# Mutating a minibinder against NADP-dependent malic enzyme

The target was NADP-dependent malic enzyme, represented by this sequence: MNDDLDSTTKQEALNYHSRGGKPGKISIMPTKPLSTQYDLSLAYSPGVAAPCLEIAKNPEVVYDYTAKSNCVAVISNGTAVLGLGNIGPLAAKPVMEGKAVLFKRFADIDAVDIEVGTENIEILSMQ

The starting minibinder was: MIIAEGYLRPSRLKLDFEKKPGEEIEYSEESFQKFLEKNRKLNKNISEEDEKRLRIVYKILLGVL

Predicted structure:
Amino acid sequence: MNDDLDSTTKQEALNYHSRGGKPGKISIMPTKPLSTQYDLSLAYSPGVAAPCLEIAKNPEVVYDYTAKSNCVAVISNGTAVLGLGNIGPLAAKPVMEGKAVLFKRFADIDAVDIEVGTENIEILSMQ
Amino acid sequence: MIIAEGYLRPSRLKLDFEKKPGEEIEYSEESFQKFLEKNRKLNKNISEEDEKRLRIVYKILLGVL
Repeated sequence: MNDDLDSTTKQEALNYHSRGGKPGKISIMPTKPLSTQYDLSLAYSPGVAAPCLEIAKNPEVVYDYTAKSNCVAVISNGTAVLGLGNIGPLAAKPVMEGKAVLFKRFADIDAVDIEVGTENIEILSMQ
Repeated sequence: MIIAEGYLRPSRLKLDFEKKPGEEIEYSEESFQKFLEKNRKLNKNISEEDEKRLRIVYKILLGVL
């Protein structure tokens, strides 16, 4: 029983997470223009080969040519969720999306949330 | 369990955080300094600006912010 939320706040939070035809709090935005054929020729074929070959020659430049320089993965199996305890990875997703948007809002960090099954994390921990 | 790994621009600051199942970590200056020390081992230099960003990250990861 969740007595910490009144019914009005619960309803507003549910609406917040579903409204606008776009569920959840995260979406992807390219950082470069993609509106012309020339843009596409730089972003992908054949232009994308140039940074690939530079990285192959010197892996350190991956931080100059890709989003790896500002990308954090937040990985969770749902066992440590805001006083809710172990609620599983699917139920944890709104909280993990919350952390990701806070990373952007307060620290300008691009983050992705990844939820994995409890068995997979326990298996990896045992190894 | 919560793992956070990756890099932060502009300094390419490498981030590493782990909270194991059942582990209780309370936000405090002492616990933040331990987290910061771990990240100093991963990075040659953490600027004052980077330290401020890491404090925000730590608070968010602990659910305090």

Every structure and outcome here reflects a computed view of the interface, not a laboratory measurement.

1. The first mutant carried A4->V. The predicted outcome for binding was no real change. In the binder's first strand, alanine had only grazed target V72, A73 and V74, whereas the larger valine rested against V74. Elsewhere, binder I2 and P21 gained contacts with target M96 and T79, respectively, while binder Y7 lost its contact with target S69 and the backbone of binder I60 lost its hydrogen bond to target K99. Gains and losses may have cancelled out. The starting design remained the parent sequence, meaning the best design so far, from which the next mutant was made.

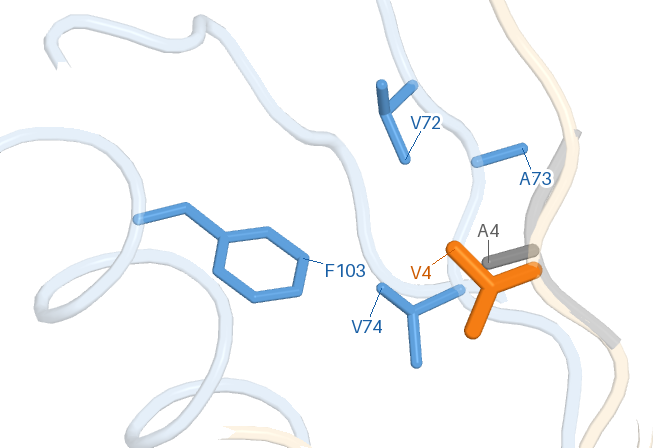
Binder mutation A4->V near target V72, A73, V74 and F103, with the old side chain in gray, the new one in orange and target residues in blue. Only one of the repeated predictions is pictured each time, with dashes for its possible hydrogen bonds; a bond that most other predictions lack is treated as absent in the text.

2. The mutant combining E5->I and R9->W was predicted to engage the target far more strongly. Binder position 5, in the first strand, kept its backbone hydrogen bond with target A73. In the following loop, arginine had placed its positive charge near target K104. Tryptophan removed that pairing and lay against target S69 and N70, keeping the backbone bond with S69 but losing the one to N70. Binder R53 also gained a hydrogen bond to the backbone of target D108, and binder I56 met target A107. Relief of charge repulsion and isoleucine's preference for strands could both have helped, but their effects were not separated. Both mutations entered the parent sequence.

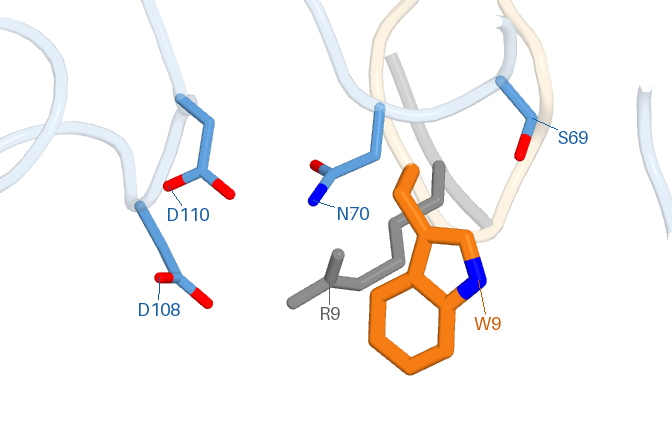
Binder mutation R9->W with target S69, N70, D108 and D110.

3. For L15->R with L61->M, the computed verdict was a large loss in affinity. In the parent sequence, L15 in the second strand touched target V72, and L61 in the second helix touched target F103. The mutant could not be placed reliably on the target, so its contacts were unknown. A charge beside a nonpolar valine could have been costly, as could a more flexible side chain against the aromatic ring. Neither mutation was kept.

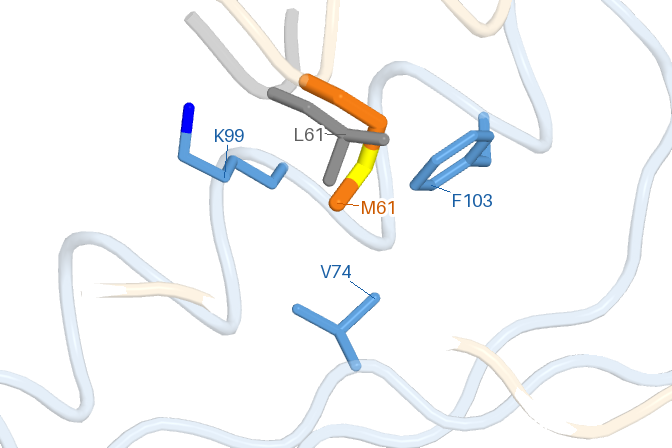
Binder mutation L61->M with target V74, K99 and F103.

4. The mutations were R12->K and I60->M, and modelled binding was greatly weakened relative to the parent sequence. Binder R12, in the second strand, had formed salt bridges with target E60 and D64 and leaned on target Y63. Binder I60, in the second helix, had nestled among target K99, L102 and F103. No dependable arrangement emerged for the mutant. Both mutations look conservative, but lysine lacks arginine's broad guanidinium group and methionine lacks isoleucine's branch, so shape may have mattered at either site. The parent sequence stood.

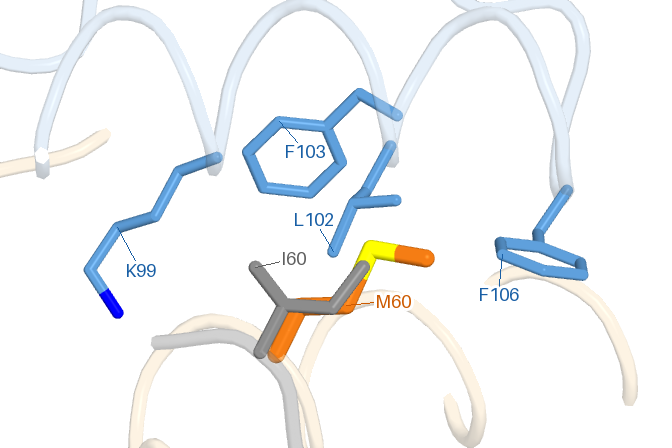
Binder mutation I60->M with target K99, L102, F103 and F106.

5. With I3->D and Y7->L introduced, the predicted affinity fell steeply. Both original residues lay in the binder's first strand and paired with the target backbone, at I75 and C71 respectively. Binder I3 also touched target I121 and S125, while binder Y7 hydrogen-bonded to target Y63 and lay against Y63, K68 and S69. The mutant's position on the target was uncertain. Aspartate would bring charge to a partly nonpolar site, and leucine could not supply tyrosine's side-chain hydrogen bond, so either might have been responsible. Both were discarded.

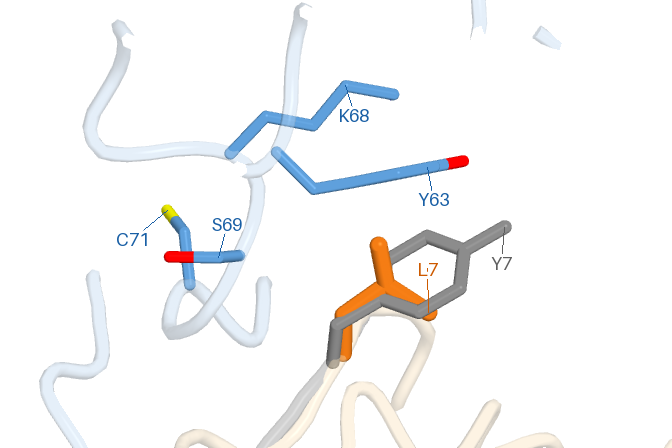
Binder mutation Y7->L with target Y63, K68, S69 and C71.

6. The binder next received I2->F and R53->E. The predicted outcome for binding was a large decline. Binder I2, in the first strand, had lightly brushed a target surface including V74, A80 and M96. Binder R53, in the second helix, had hydrogen-bonded to the backbone of target A107 and D108. There was no trustworthy model of the new contacts. Glutamate cannot donate those bonds and might have been repelled by target D108, while phenylalanine might have been too bulky. The pair was not carried forward.

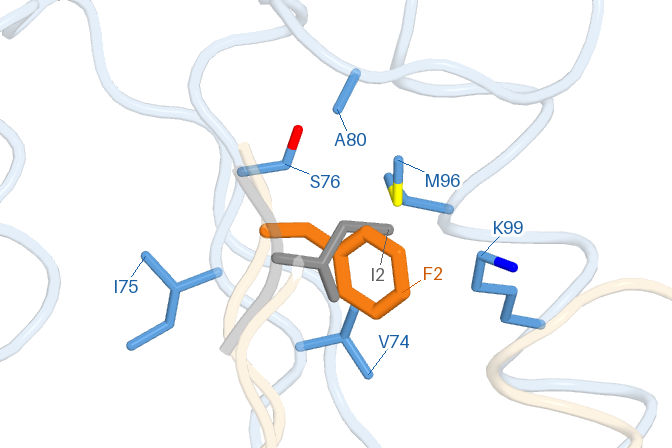
Binder mutation I2->F with target V74, I75, S76, A80, M96 and K99.

7. The R12->I mutant's engagement with the target was predicted to fade. Isoleucine touched target Y63 and S69 but could not replace arginine's salt bridges with target E60 and D64. Binder Y7 also lost its hydrogen bond to target Y63, and binder I56 lost contact with target A107, although the backbone of binder W9 gained a bond to target N70. This acidic part of the target appeared to favor arginine over a nonpolar residue, and R12 stayed.

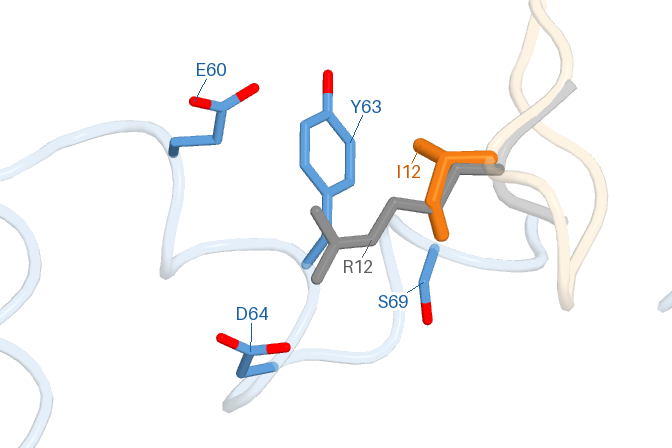
Binder mutation R12->I with target E60, Y63, D64 and S69.

8. For L8->I, the computed verdict was a gain in affinity. At this position in the binder's first strand, leucine and isoleucine both rested against target I109, and the only difference elsewhere was the loss of the salt bridge between binder R12 and target D64. The contacts therefore did not explain the gain. Isoleucine branches at its beta carbon, a shape that favors extended backbones, and it may have steadied the strand. I8 joined the parent sequence.

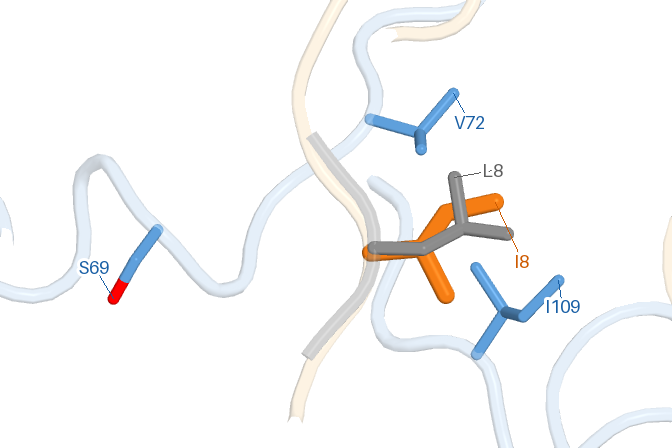
Binder mutation L8->I with target S69, V72 and I109.

9. The mutation was L61->V, and modelled binding was weakened relative to the parent sequence. Leucine had reached from the binder's second helix to the ring of target F103. Valine, one carbon smaller, only skimmed target K99 and F103. Being nonpolar was apparently insufficient without the length to span the gap, and L61 was retained.

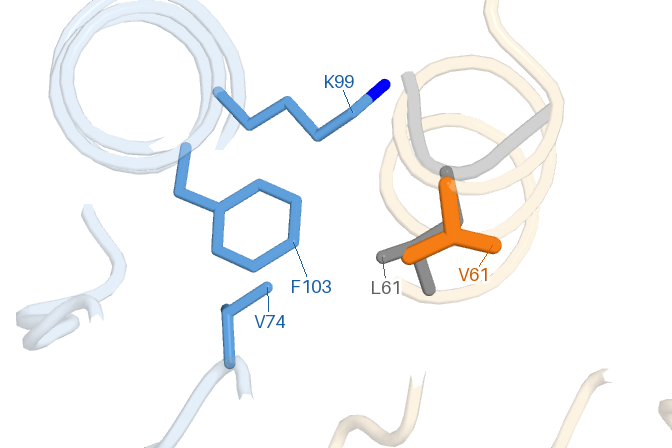
Binder mutation L61->V with target V74, K99 and F103.

10. With Y7->W introduced, the predicted affinity fell sharply. Tryptophan preserved the backbone pairing with target C71 and still lay against target Y63, K68 and S69, but the hydrogen bond to Y63 disappeared. This suggested that tyrosine's hydroxyl was important, although the larger indole ring may also have fitted less well. The parent sequence kept Y7.

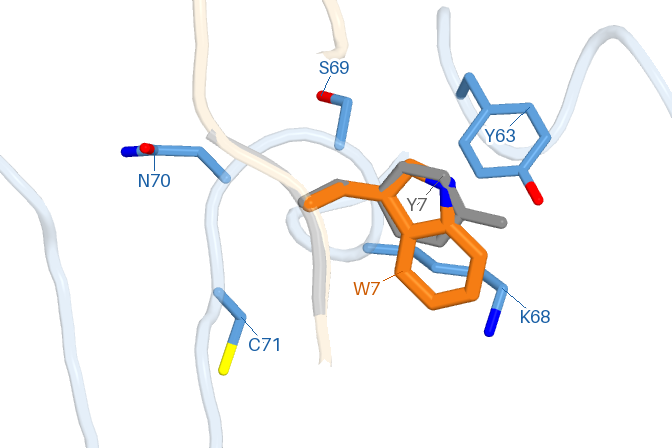
Binder mutation Y7->W with target Y63, K68, S69, N70 and C71.

11. The next mutation made to the binder was E18->R. The predicted outcome for binding was essentially no change. Glutamate, in the second strand, had made only glancing contact with target S125, and arginine instead lay against target Q127. Tolerance of a charge reversal suggested that this position contributed little to the interface. The parent sequence was left as it was.

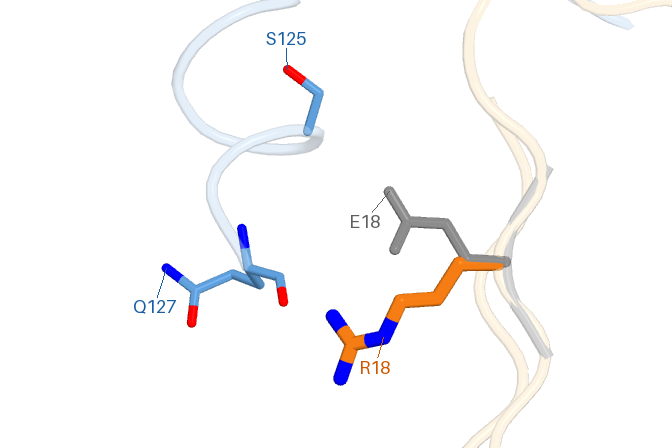
Binder mutation E18->R with target S125 and Q127.

12. The I3->G mutant was predicted to engage the target far more weakly. Glycine kept the backbone hydrogen bond with target I75 but had no side chain to meet target I121 and S125. Backbone pairing alone thus seemed inadequate here. The lost nonpolar surface probably mattered, and glycine's flexibility may also have loosened the first strand. I3 was retained.

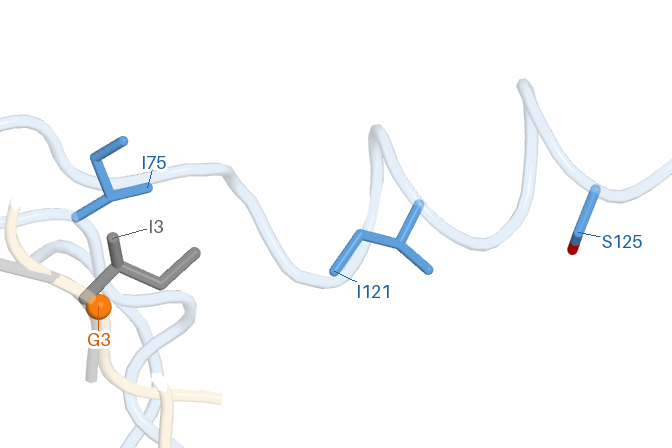
Binder mutation I3->G with target I75, I121 and S125.

13. For A4->M with R12->M, the computed verdict was a large loss in affinity. Binder M4 made fuller contact than alanine had, reaching target V72, V74 and F103. Binder M12 still touched target Y63 and S69 but lacked the salt bridge with target E60. Contacts of binder Y7 with target K68 and of binder L15 with target V72 also vanished. The missing charge was a plausible cause, as in mutant 7, but crowding at position 4 could have contributed. Neither mutation was adopted.

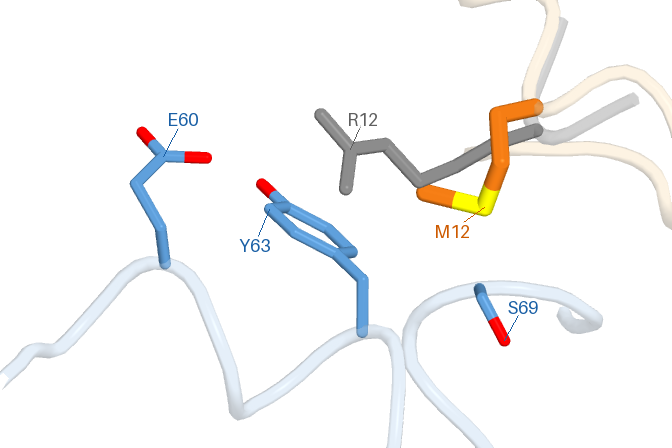
Binder mutation R12->M with target E60, Y63 and S69.

14. The mutations were D16->Y and L65->I, and modelled binding was improved relative to the parent sequence. Binder position 16, in the second strand, had no persistent contact with the target before or after. At the binder's C-terminus, leucine had rested on target F106, whereas isoleucine only brushed target L102. Binder W9 and L15 also lost close side-chain contact with target S69 and V72, respectively. These contacts did not account for the improvement, which may have arisen within the binder's own fold. Both mutations passed into the parent sequence.

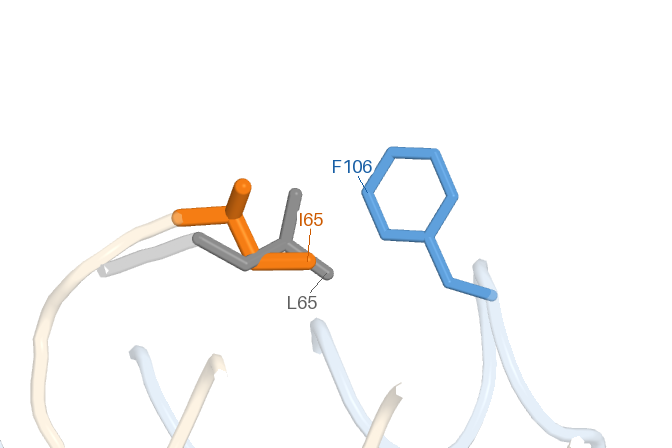
Binder mutation L65->I with target F106.

15. With I8->L and R53->I introduced, the predicted affinity fell a long way. Binder position 8 still touched target I109. At binder position 53, isoleucine lost arginine's hydrogen bonds to the backbone of target A107 and D108 and scarcely reached target A107 and I109. Binder W9, L15 and L61 gained contacts, while binder R12 and I56 lost some. The missing hydrogen bonds offered a likely explanation, but this mutant also undid the favorable mutation of mutant 8, so the cost could not be assigned to position 53 alone. The parent sequence was unchanged.

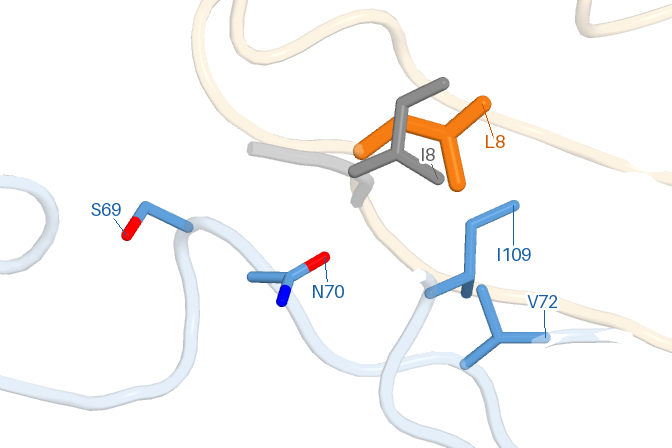
Binder mutation I8->L with target S69, N70, V72 and I109.

16. The binder was then given L15->H and V57->T. The predicted outcome for binding was a large decline. Histidine, like leucine in the parent sequence, only grazed target V72, and threonine in the second helix kept valine's contact with target F103. Binder I65 gained contact with target F106, and binder R12 lost contact with target S69. These modest shifts explained little. Both mutations added polarity, which may have been unfavorable against the target's nonpolar surface or within the binder's core. Both were dropped.

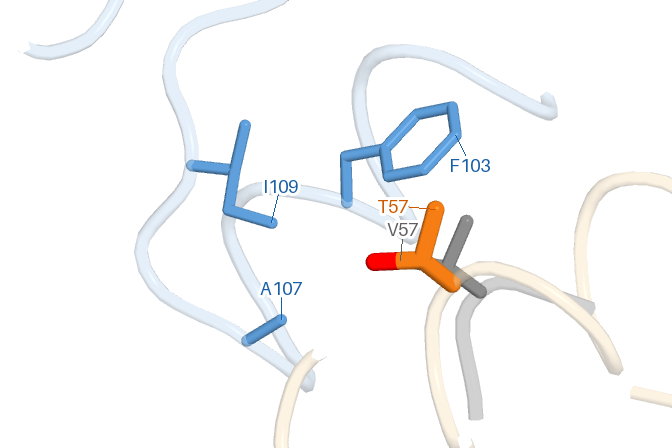
Binder mutation V57->T with target F103, A107 and I109.

17. The mutant carrying M1->H and L15->Q was predicted to engage the target much more weakly. At the binder's N-terminus, histidine kept backbone hydrogen bonds to target N77 and T79 and the contact with target I121, but lost the bond to target S76. Binder Q15 remained only lightly in touch with target V72. Binder W9 gained contacts with target S69 and N70, while binder R12 lost its contact with S69. Every mutant with a polar or charged residue at position 15 had fared poorly, suggesting a structural role for leucine, although each carried a second mutation. The parent sequence was retained.

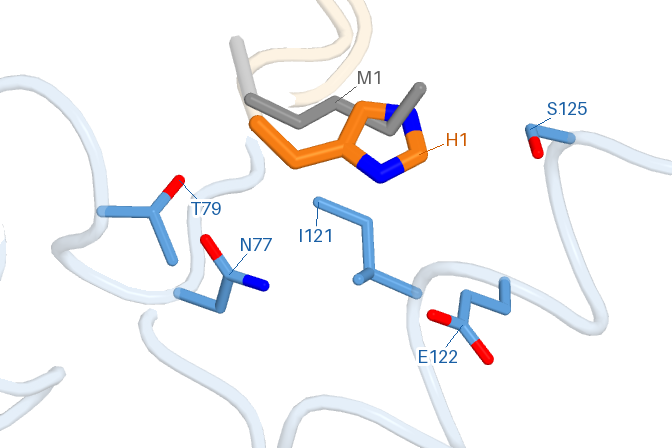
Binder mutation M1->H with target N77, T79, I121, E122 and S125.

The best design overall was mutant 14, which carried E5->I, L8->I, R9->W, D16->Y and L65->I. It was predicted to bind far better than the starting design, and its interface was modelled with confidence.

Its sequence was: MIIAIGYIWPSRLKLYFEKKPGEEIEYSEESFQKFLEKNRKLNKNISEEDEKRLRIVYKILLGVI

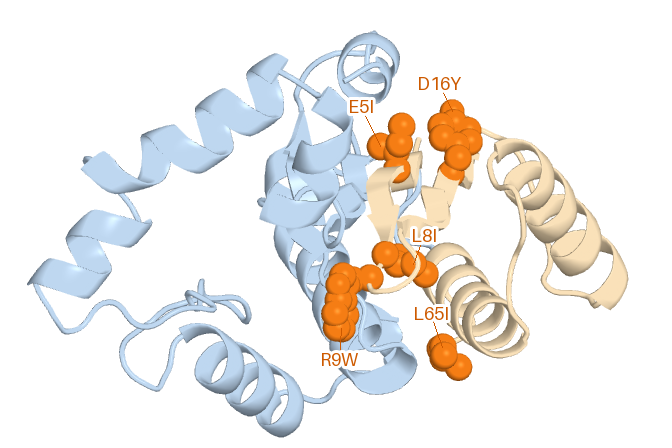
The whole final complex, with the target in pale blue, the binder in pale orange and the side chains that differ from the start as orange spheres.

Against this target, the predictions favored a binder that laid a strand along the target's own, with binder positions 3, 5, 7 and 9 hydrogen-bonded through the backbone to target I75, A73, C71 and S69. That pairing needed suitable side chains: isoleucine at position 3 to reach target I121, tyrosine at 7 to hydrogen-bond with target Y63, and isoleucine in preference to leucine at 8, beside target I109. Binder I5 and W9 were favored as a pair, as were Y16 and I65. Arginine was preferred at binder position 12, opposite target E60, and probably at 53, where it bonded to the backbone of target A107 and D108. Nonpolar binder residues I56, V57, I60 and L61 covered the target patch around L102, F103 and F106, with position 61 apparently needing leucine's reach.

The predictions argued most directly against glycine at binder position 3, tryptophan at 7, isoleucine at 12 and valine at 61. Less directly, because the mutations came in pairs, they discouraged polar residues at 15 and 57 and the replacement of M1, R53 or I60. Extra contact at positions 4 and 18 brought no predicted benefit, so the chemistry and fit of each side chain appeared to matter more than simply touching more of the target.